The target is a putative ABC transport system ATP-binding protein from Bacillus.

Target sequence: MKEETPAISFLSAGKRFEQNHTSFDVLSRVTGHIQKGSITALIGPSGAGKSTLLSLCNLMNTPDEGEVLVFGKEIRHWDIRELRKTAGLAFQSAPVMDGMVRDNLLLAEKLHGAQHYTPEELADFTDLPRGLLDRNAKELSGGQRQKLSLARTLAGLPSILLLDEITSALDPSSVLTIEKLITKLHRQKQLTILWITHNLEQAERLSDTVWFMAEGRLLETAETKTFFKEPKHEKARALLQGSGC

Starting minibinder sequence: MKLEKALELAKEFLKEEGVDVKEQPEKTREYVKMWFNYGMPYVYDDVNDLEFDISELLDELRR

The predicted pose of the binder on its target:
């Protein structure tokens, strides 16, 4: 097996949005590589393009310029079903469908054509109490919805997890539970993780590599210890000193 | 799949979930993203030839 092939490669990736009939660049020539089996924290001020960059990895959005490769294959050449199973995206908002929690958990398994885990196992993975399985999903708290959303993503047996601020609405004990789960899965299954977080302590605690973005550009990449001890870019230093943008 | 077909399908999904596109723009965005990521690719046959992405679909829903 060739260990030098990255899990994800961004090759001068650019993305433009139209707003009020005006086009503007959300991402400008982003180039970088995510190593297999790594945990990469993606940090930076709001509006830096972080969620848009994540959305390219499983073809939720299409790059307007450049390419994005997943396991060496450009995203537009993947079967989209396989890409989204392989690179599982967990959303910050954690929407749930009307119906039982059990049914929300089974949705991805029914759609994938195989049931890899029972609803009980999926609930256990994310510390979602089994007693909630037969309740209407719309009755869940925000934190419980995030646990449900993550469990749905895991049902697809991903090799890459794309996590978009998934702990931002959780109480401290739930944050620790999710962090331990992700660390365990990373270690046991050699998962590759790209994690957007505004919690700098979380990034420092959990990640191997930091990617710092601002204004649609990737401005600094570094090993986590190096980044937090000696950030090179002035905007990264400002962020760590509490004078963030 | 062409954008017009996807727009029609997304509106049907939103109606089934009780989401009012005009009155609930953030809920619309959340539900359409979930549908586009988890639902649509596994229900329809022509998803490997999409002529649009989530940003284009969301823009059209706002019109």
């Amino acid at each position: 097996m060739k260990e030098e092939t990255p899990a994800i490669s961004f090759l001068s990736a650019g993305k433009r949005f139209e707003q009020n009939h005006t086009s503007f660049d959300v991402l400008s020539r982003v180039t970088g590589h995510i190593q297999k089996g790594s945990i990469t924290a993606l940090i930076g001020p709001s509006g830096a393009g972080k969620s848009t960059l994540l959305s390219l990895c499983n073809l939720m959005n299409t790059p307007d310029e450049g390419e994005v490769l997943v396991f060496g294959k450009e995203i537009r050449h993947w079967d989209i079903r396989e890409l989204r199973k392989t690179a599982g995206l967990a959303f910050q908002s954690a929407p749930v469908m009307d119906g039982m929690v059990r049914d929300n958990l089974l949705l991805a398994e029914k759609l994938h054509g195989a049931q890899h885990y029972t609803p009980e196992e999926l609930a256990d993975f994310t510390d979602l109490p089994r007693g909630l399985l037969d309740r209407n999903a719309k009755e869940l708290s925000g934190g419980q919805r995030q646990k449900l959303s993550l469990a749905r993503t895991l049902a697809g047996l991903p090799s890459i997890l794309l996590l978009d601020e998934i702990t931002s609405a959780l109480d401290p004990s739930s944050v620790l539970t999710i962090e331990k789960l992700i660390t365990k899965l990373h270690r046991q299954k050699q998962l590759t993780i790209l994690w957007i977080t505004h919690n700098l302590e979380q990034a420092e605690r959990l990640s191997d590599t930091v990617w710092f973005m601002a204004e649609g550009r990737l401005l600094e990449t570094a090993e986590t210890k190096t980044f937090f001890k000696e950030p090179k870019h002035e905007k990264a230093r400002a962020l760590l000193q509490g004078s963030g943008c | 799949m062409k954008l017009e077909k996807a727009l029609e399908l997304a509106k049907e999904f939103l109606k089934e979930e009780g989401v009012d596109v005009k009155e609930q723009p953030e809920k619309t965005r959340e539900y359409v993203k979930m549908w586009f990521n988890y639902g649509m690719p596994y229900v329809y046959d022509d998803v490997n030839d999409l002529e649009f992405d989530i940003s284009e679909l969301l823009d059209e829903l706002r019109r």

All structures and binding effects here are computed estimates that only experiments could confirm.

In the first step, Y38→E makes the binder superior to the starting design in predicted binding. On the binder's second helix, tyrosine hydrogen-bonds to target T153, whereas glutamate forms a salt bridge with target R152. Pairing opposite charges probably explains the gain. This variant becomes the reference, the best design so far, on which further swaps are made.

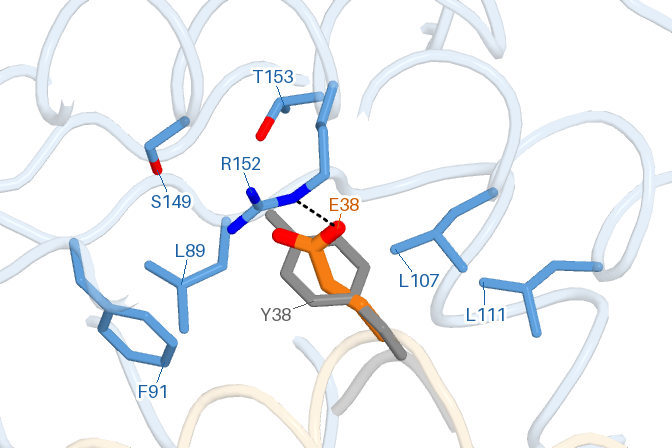
Y38→E near target R152 and T153, with the old side chain gray, the new one orange and target residues blue. Throughout, dashed lines are the polar contacts of just the one model drawn; the discussion ignores those that don't recur across predictions.

Introduced into the reference, F36→Y + R62→L produces essentially no change in predicted binding. Either ring at binder position 36 rests against target M60 and R84, so the added hydroxyl seems to contribute little. On the third helix, binder R62 only grazes target E18, and leucine finds no lasting partner. Neither swap is kept.

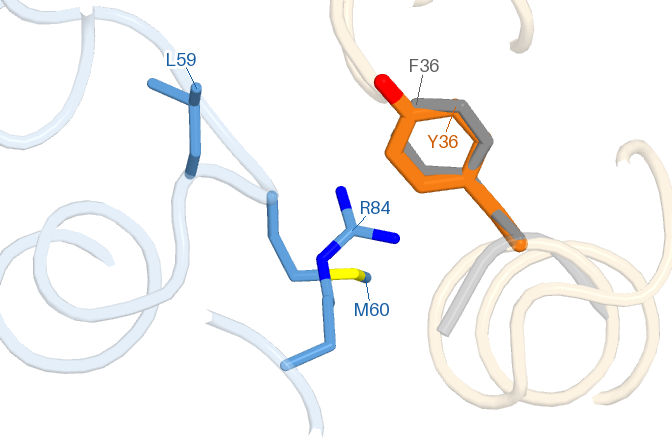
F36→Y beside target L59, M60 and R84.

If the binder is given F13→I + E17→Q, it is predicted to bind worse. On the first helix, position 13 moves from target M97 to K110. Neutral glutamine still touches M97 but loses the glutamate's salt bridge to target K138 and hydrogen bond to the D98 backbone. The binder also shifts, pulling its Y31 off target P95 and V96. Either swap could be responsible, and the reference stands.

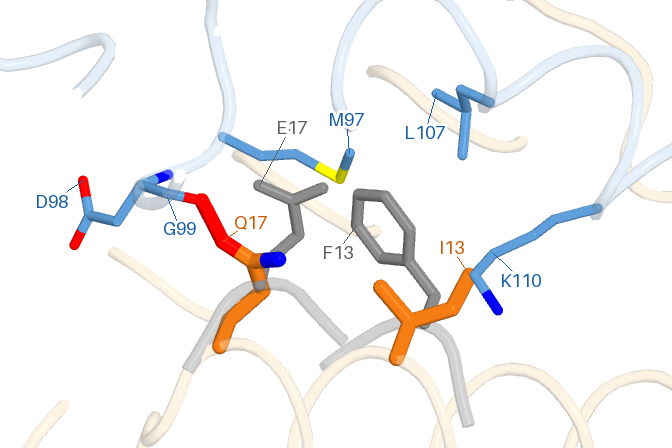
F13→I + E17→Q near target M97, D98 and K110, with the old binder overlaid on the new pose.

What Y31→L produces is much weaker predicted binding. The binder's tyrosine, on the second helix, lies against target P95 and hydrogen-bonds to the V96 backbone. Leucine, shorter and without a polar group, merely brushes V96, and binder E17 also loses its bonds to target K138. Hydrophobicity alone appears insufficient here, so tyrosine stays.

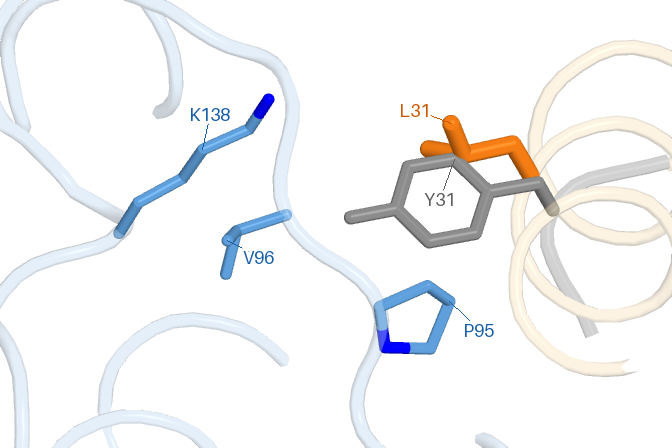
Y31→L beside target P95, V96 and K138.

With K33→T + M40→Q, modelled binding weakens sharply. Both swaps sit on the second helix: threonine still meets target F91, and glutamine settles against target R81 where methionine only skimmed L111. These local changes look mild, but the binder shifts, and its E17 leaves target M97 and D98 for K110. That rearrangement may account for the loss, and the pair is dropped.

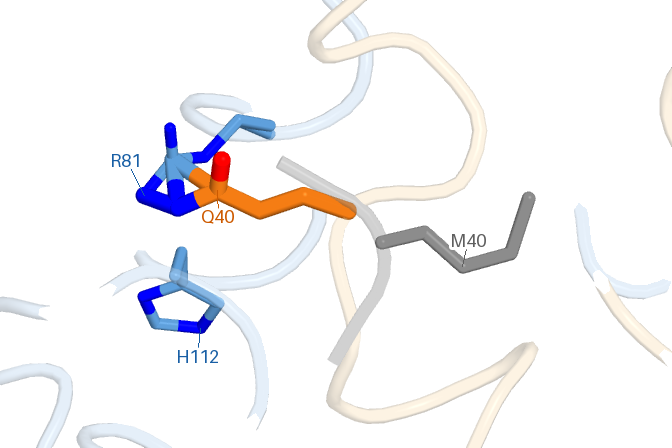
M40→Q near target R81 and H112, with the old binder overlaid on the new pose.

In terms of computed binding, M34→N leaves the binder inferior to the reference. Methionine reaches from the second helix to target P95 and V96. Asparagine touches target F91, A94 and P95 and hydrogen-bonds to the S93 backbone, while binder E17 loses its hold on target M97 and D98. A new hydrogen bond apparently cannot replace a flexible, nonpolar side chain on this greasy patch, and methionine stays.

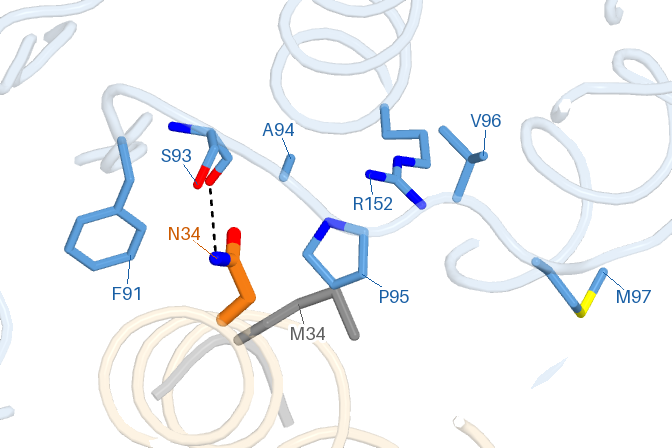
M34→N among target F91, S93, P95 and V96.

Introduced into the reference, Y31→F produces a large loss in expected binding. Phenylalanine keeps the ring that lay against target P95 but lacks the hydroxyl that bonded to the V96 backbone, and the binder can no longer be placed reliably. Together with the leucine result, this suggests that the hydrogen bond anchors the binder. Tyrosine is retained.

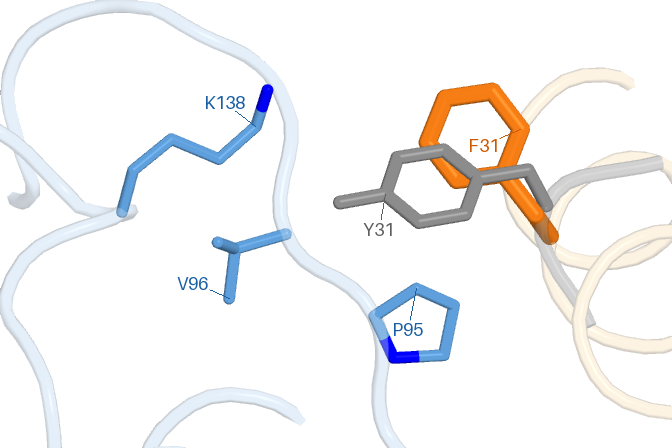
Y31→F near target P95 and V96, with the variant overlaid on the earlier pose.

Given E30→N + D59→R, the binder is predicted to bind better. On the second helix, glutamate simply leans on target S93 and P95, while asparagine keeps the P95 contact and hydrogen-bonds to the S93 backbone. Its amide can donate a hydrogen bond, which a carboxylate cannot. On the third helix, arginine grazes target E18, where aspartate had no stable contact. Binder P41 and Y42 also gain hydrogen bonds to target R81. Neither swap is tested alone, and both enter the reference.

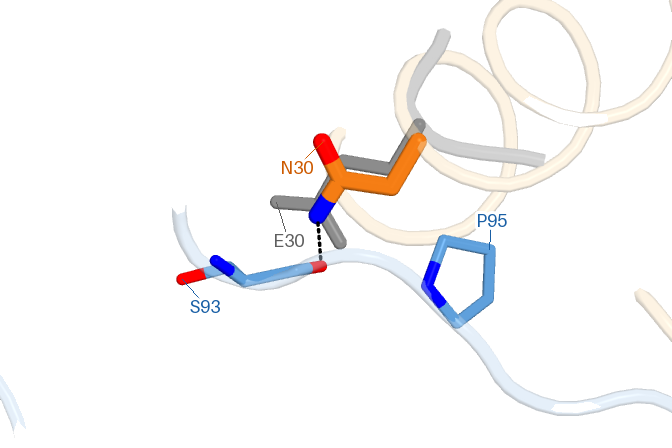
E30→N beside target S93 and P95.

What Y42→R + D53→E + S55→N produces is far weaker predicted binding. In the reference, binder Y42 lies against target R81, L111 and H112, the binder's loop residue D53 pairs with target K15, and binder S55 hydrogen-bonds to target N61. The variant has no dependable bound structure, so its contacts cannot show which swap does the harm. All three are discarded.

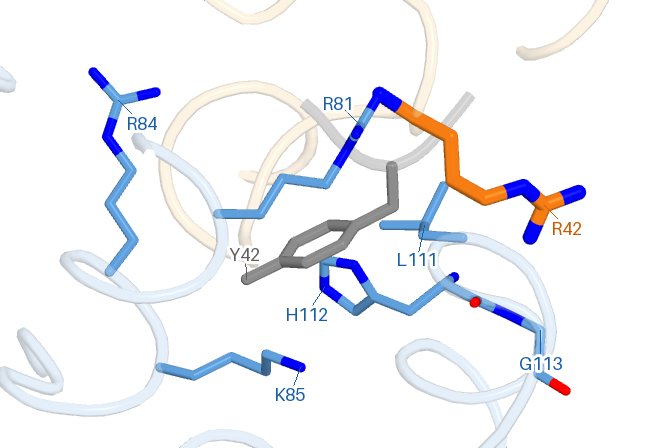
Y42→R near target R81, L111 and H112.

With P41→L + N48→D + R59→D, computed binding falls steeply. Beforehand, the backbone of binder P41 bonds to target R81, the binder's loop residue N48 bonds to the target I80 backbone, and binder R59 just reaches target E18. Aspartate cannot donate a hydrogen bond as asparagine can, but with no trustworthy placement for the variant, that explanation is a guess. The reference is unchanged.

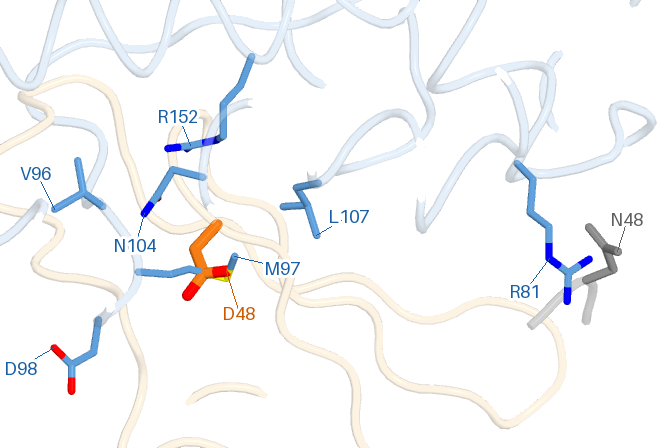
N48→D, with the variant overlaid on the earlier pose and target R81, M97 and R152 among the residues drawn.

As for binding the target, Y42→F + R63→K is expected to put the binder on par with the reference. Phenylalanine gives up the tyrosine's hydrogen bond to the target R81 backbone and sits against I80 and R81, suggesting that this hydroxyl is dispensable. The binder's terminal position 63 makes no lasting contact either way. The pair is not carried forward.

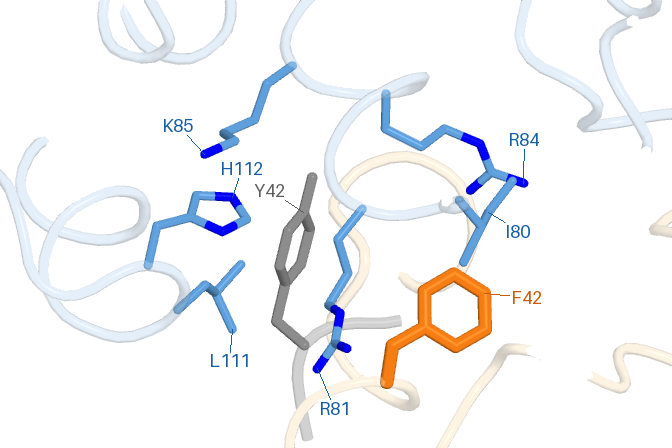
Y42→F near target I80, R81, L111 and H112.

Introduced into the reference, K33→R + R59→Y produces a loss in predicted binding. Binder K33 lies across target M60 and F91; arginine keeps F91 and gains a salt bridge to target D164, but leaves M60. Binder position 59 stays at the fringe of target E18. An added salt bridge evidently guarantees nothing, although the swaps' effects cannot be separated. Both are set aside.

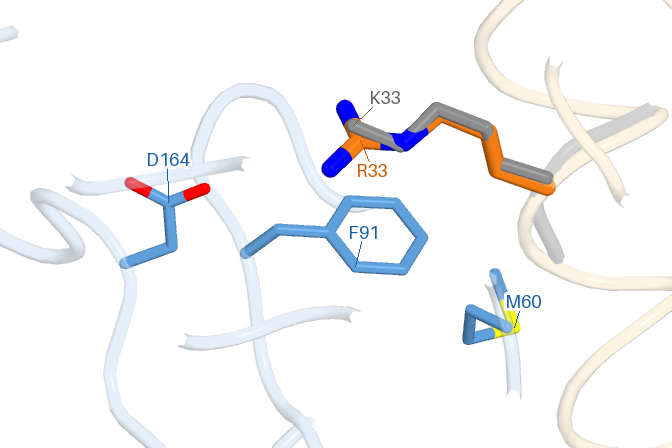
K33→R beside target M60, F91 and D164.

If the binder receives M34→V + I54→L, it is expected to bind far worse. Binder M34 had covered target P95 and M97, while binder I54, on the third helix, met target M60 through both packing and a backbone-to-backbone hydrogen bond. The variant finds no convincing placement. Since both replacements remain hydrophobic, length or shape probably matters at one or both sites. Neither is kept.

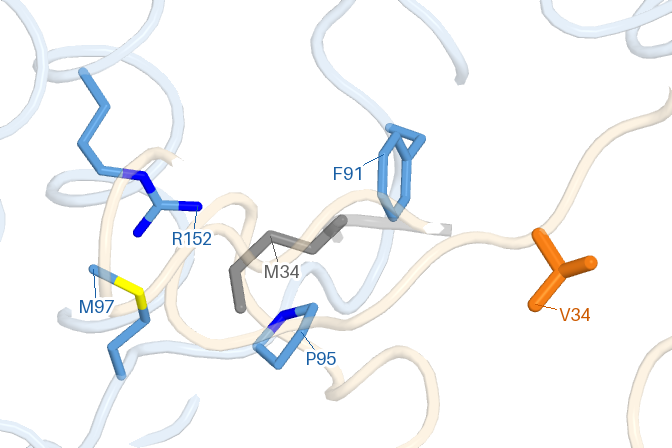
M34→V near target P95 and M97, with the variant overlaid on the earlier pose.

What G39→I + Y42→F + R62→L produces is tighter predicted binding. On the second helix, glycine hardly reaches target L111, whereas isoleucine nestles against both M97 and L111, plausibly burying more nonpolar surface. Binder F42 retains the packing against target R81, L111 and H112 and adds R84 and K85, while binder L62 has no stable contact. The latter two swaps appeared earlier in neutral pairs, but G39→I is never tested alone, so the gain belongs to the set. All three join the reference.

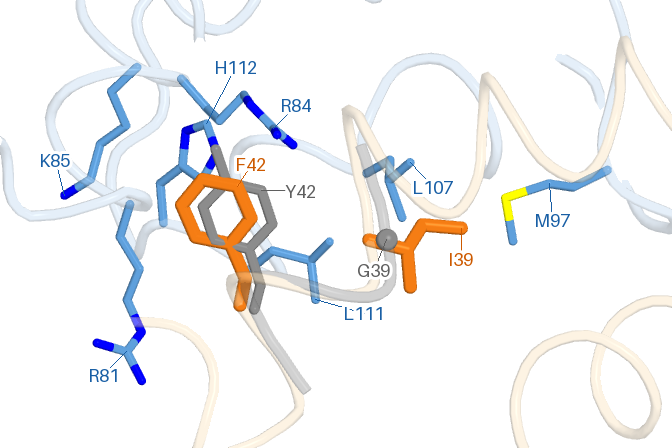
G39→I and Y42→F among target R81, R84, M97 and L111.

With M34→R + R59→P, binding is expected to weaken greatly. Methionine touches target P95, M97 and R152, whereas arginine meets only F91 and P95, perhaps because its charge suits neither the nonpolar patch nor nearby R152. Proline loses a faint contact with target E18 and could distort the binder's third helix. Binder E17 also loses hydrogen bonds to target D98 and K138. The reference stands.

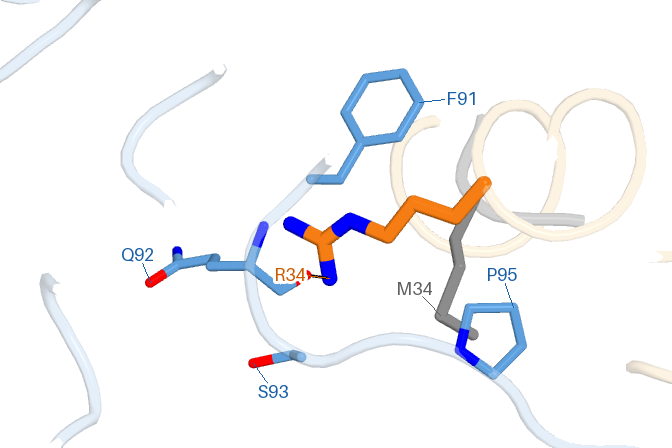
M34→R near target F91 and P95, with the old binder overlaid on the new pose.

In terms of modelled binding, I39→V + F42→L + L50→E makes the binder inferior to the reference. Valine scarcely reaches target M97 and loses L111. Leucine at binder position 42 touches target L107 and L111 but abandons R81, R84, K85 and H112. The binder's loop position 50 only brushes target I80 before and after. Smaller side chains may cover this surface less well, though no swap is isolated, and none is kept.

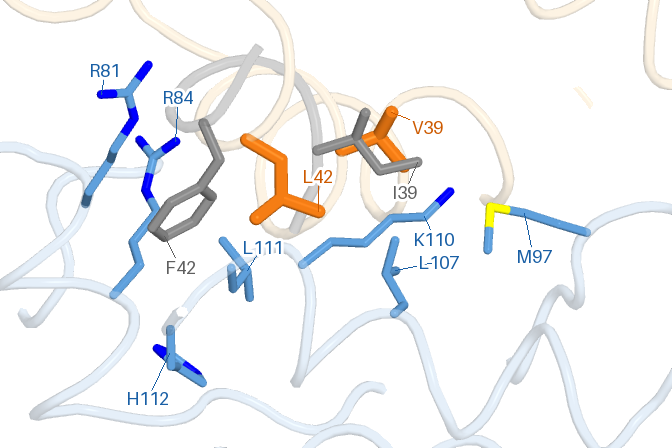
I39→V and F42→L near target R81, M97, L107 and L111.

Introduced into the reference, Y31→R + Y44→H + D53→P produces a large loss in computed binding. The swaps remove the binder tyrosine that bonds to target V96, alter a loop residue whose backbone bonds to target R81, and replace the aspartate that engages target K15 and T62. No reliable complex emerges, so the blame cannot be apportioned, and the set is rejected.

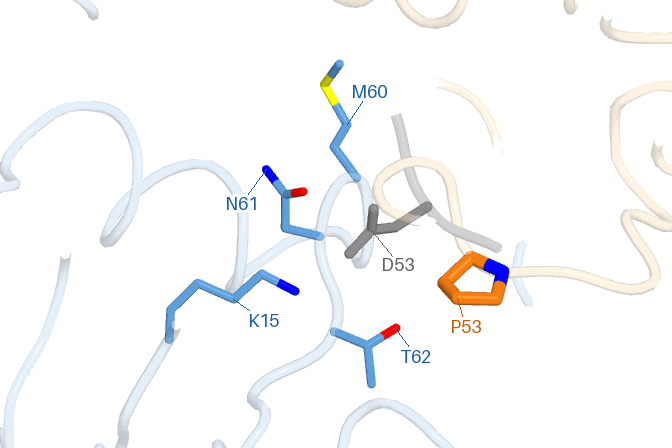
D53→P near target K15, N61 and T62.

The best design overall carries E30→N + Y38→E + G39→I + Y42→F + D59→R + R62→L and is predicted to bind far better than the start.

Its sequence: MKLEKALELAKEFLKEEGVDVKEQPEKTRNYVKMWFNEIMPFVYDDVNDLEFDISELLRELLR

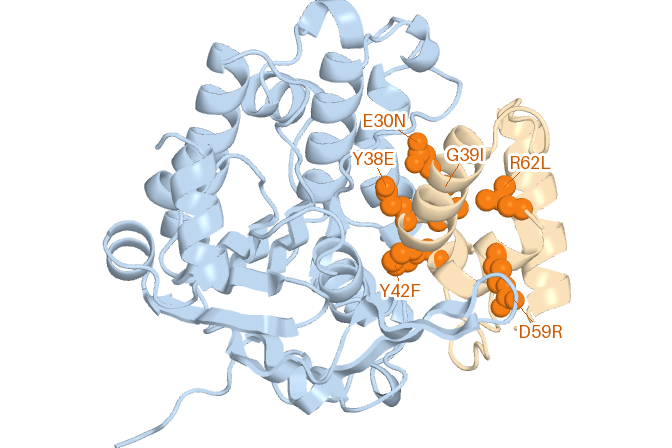
The whole final complex, with the target pale blue, the binder pale orange and side chains that differ from the start as orange spheres.

The predictions favor a binder whose second helix carries most of the interface. Single swaps give the clearest guidance: tyrosine at 31 to bond to the target V96 backbone, methionine at 34 to cover the patch around target P95, and glutamate at 38 to pair with target R152. Combined swaps support, less directly, asparagine at 30 by target S93, lysine at 33 across target M60 and F91, isoleucine at 39 against target M97 and L111, and an aromatic ring at 42 beside target R81.

Around this core, the favored designs keep binder E17 and D53 opposite target K138 and K15, and binder I54 and S55 along target M60 and N61. The predictions argue against removing the hydroxyl at binder position 31 or putting a polar residue at 34, and more tentatively against shrinking the hydrophobic side chains at 34, 39 and 42.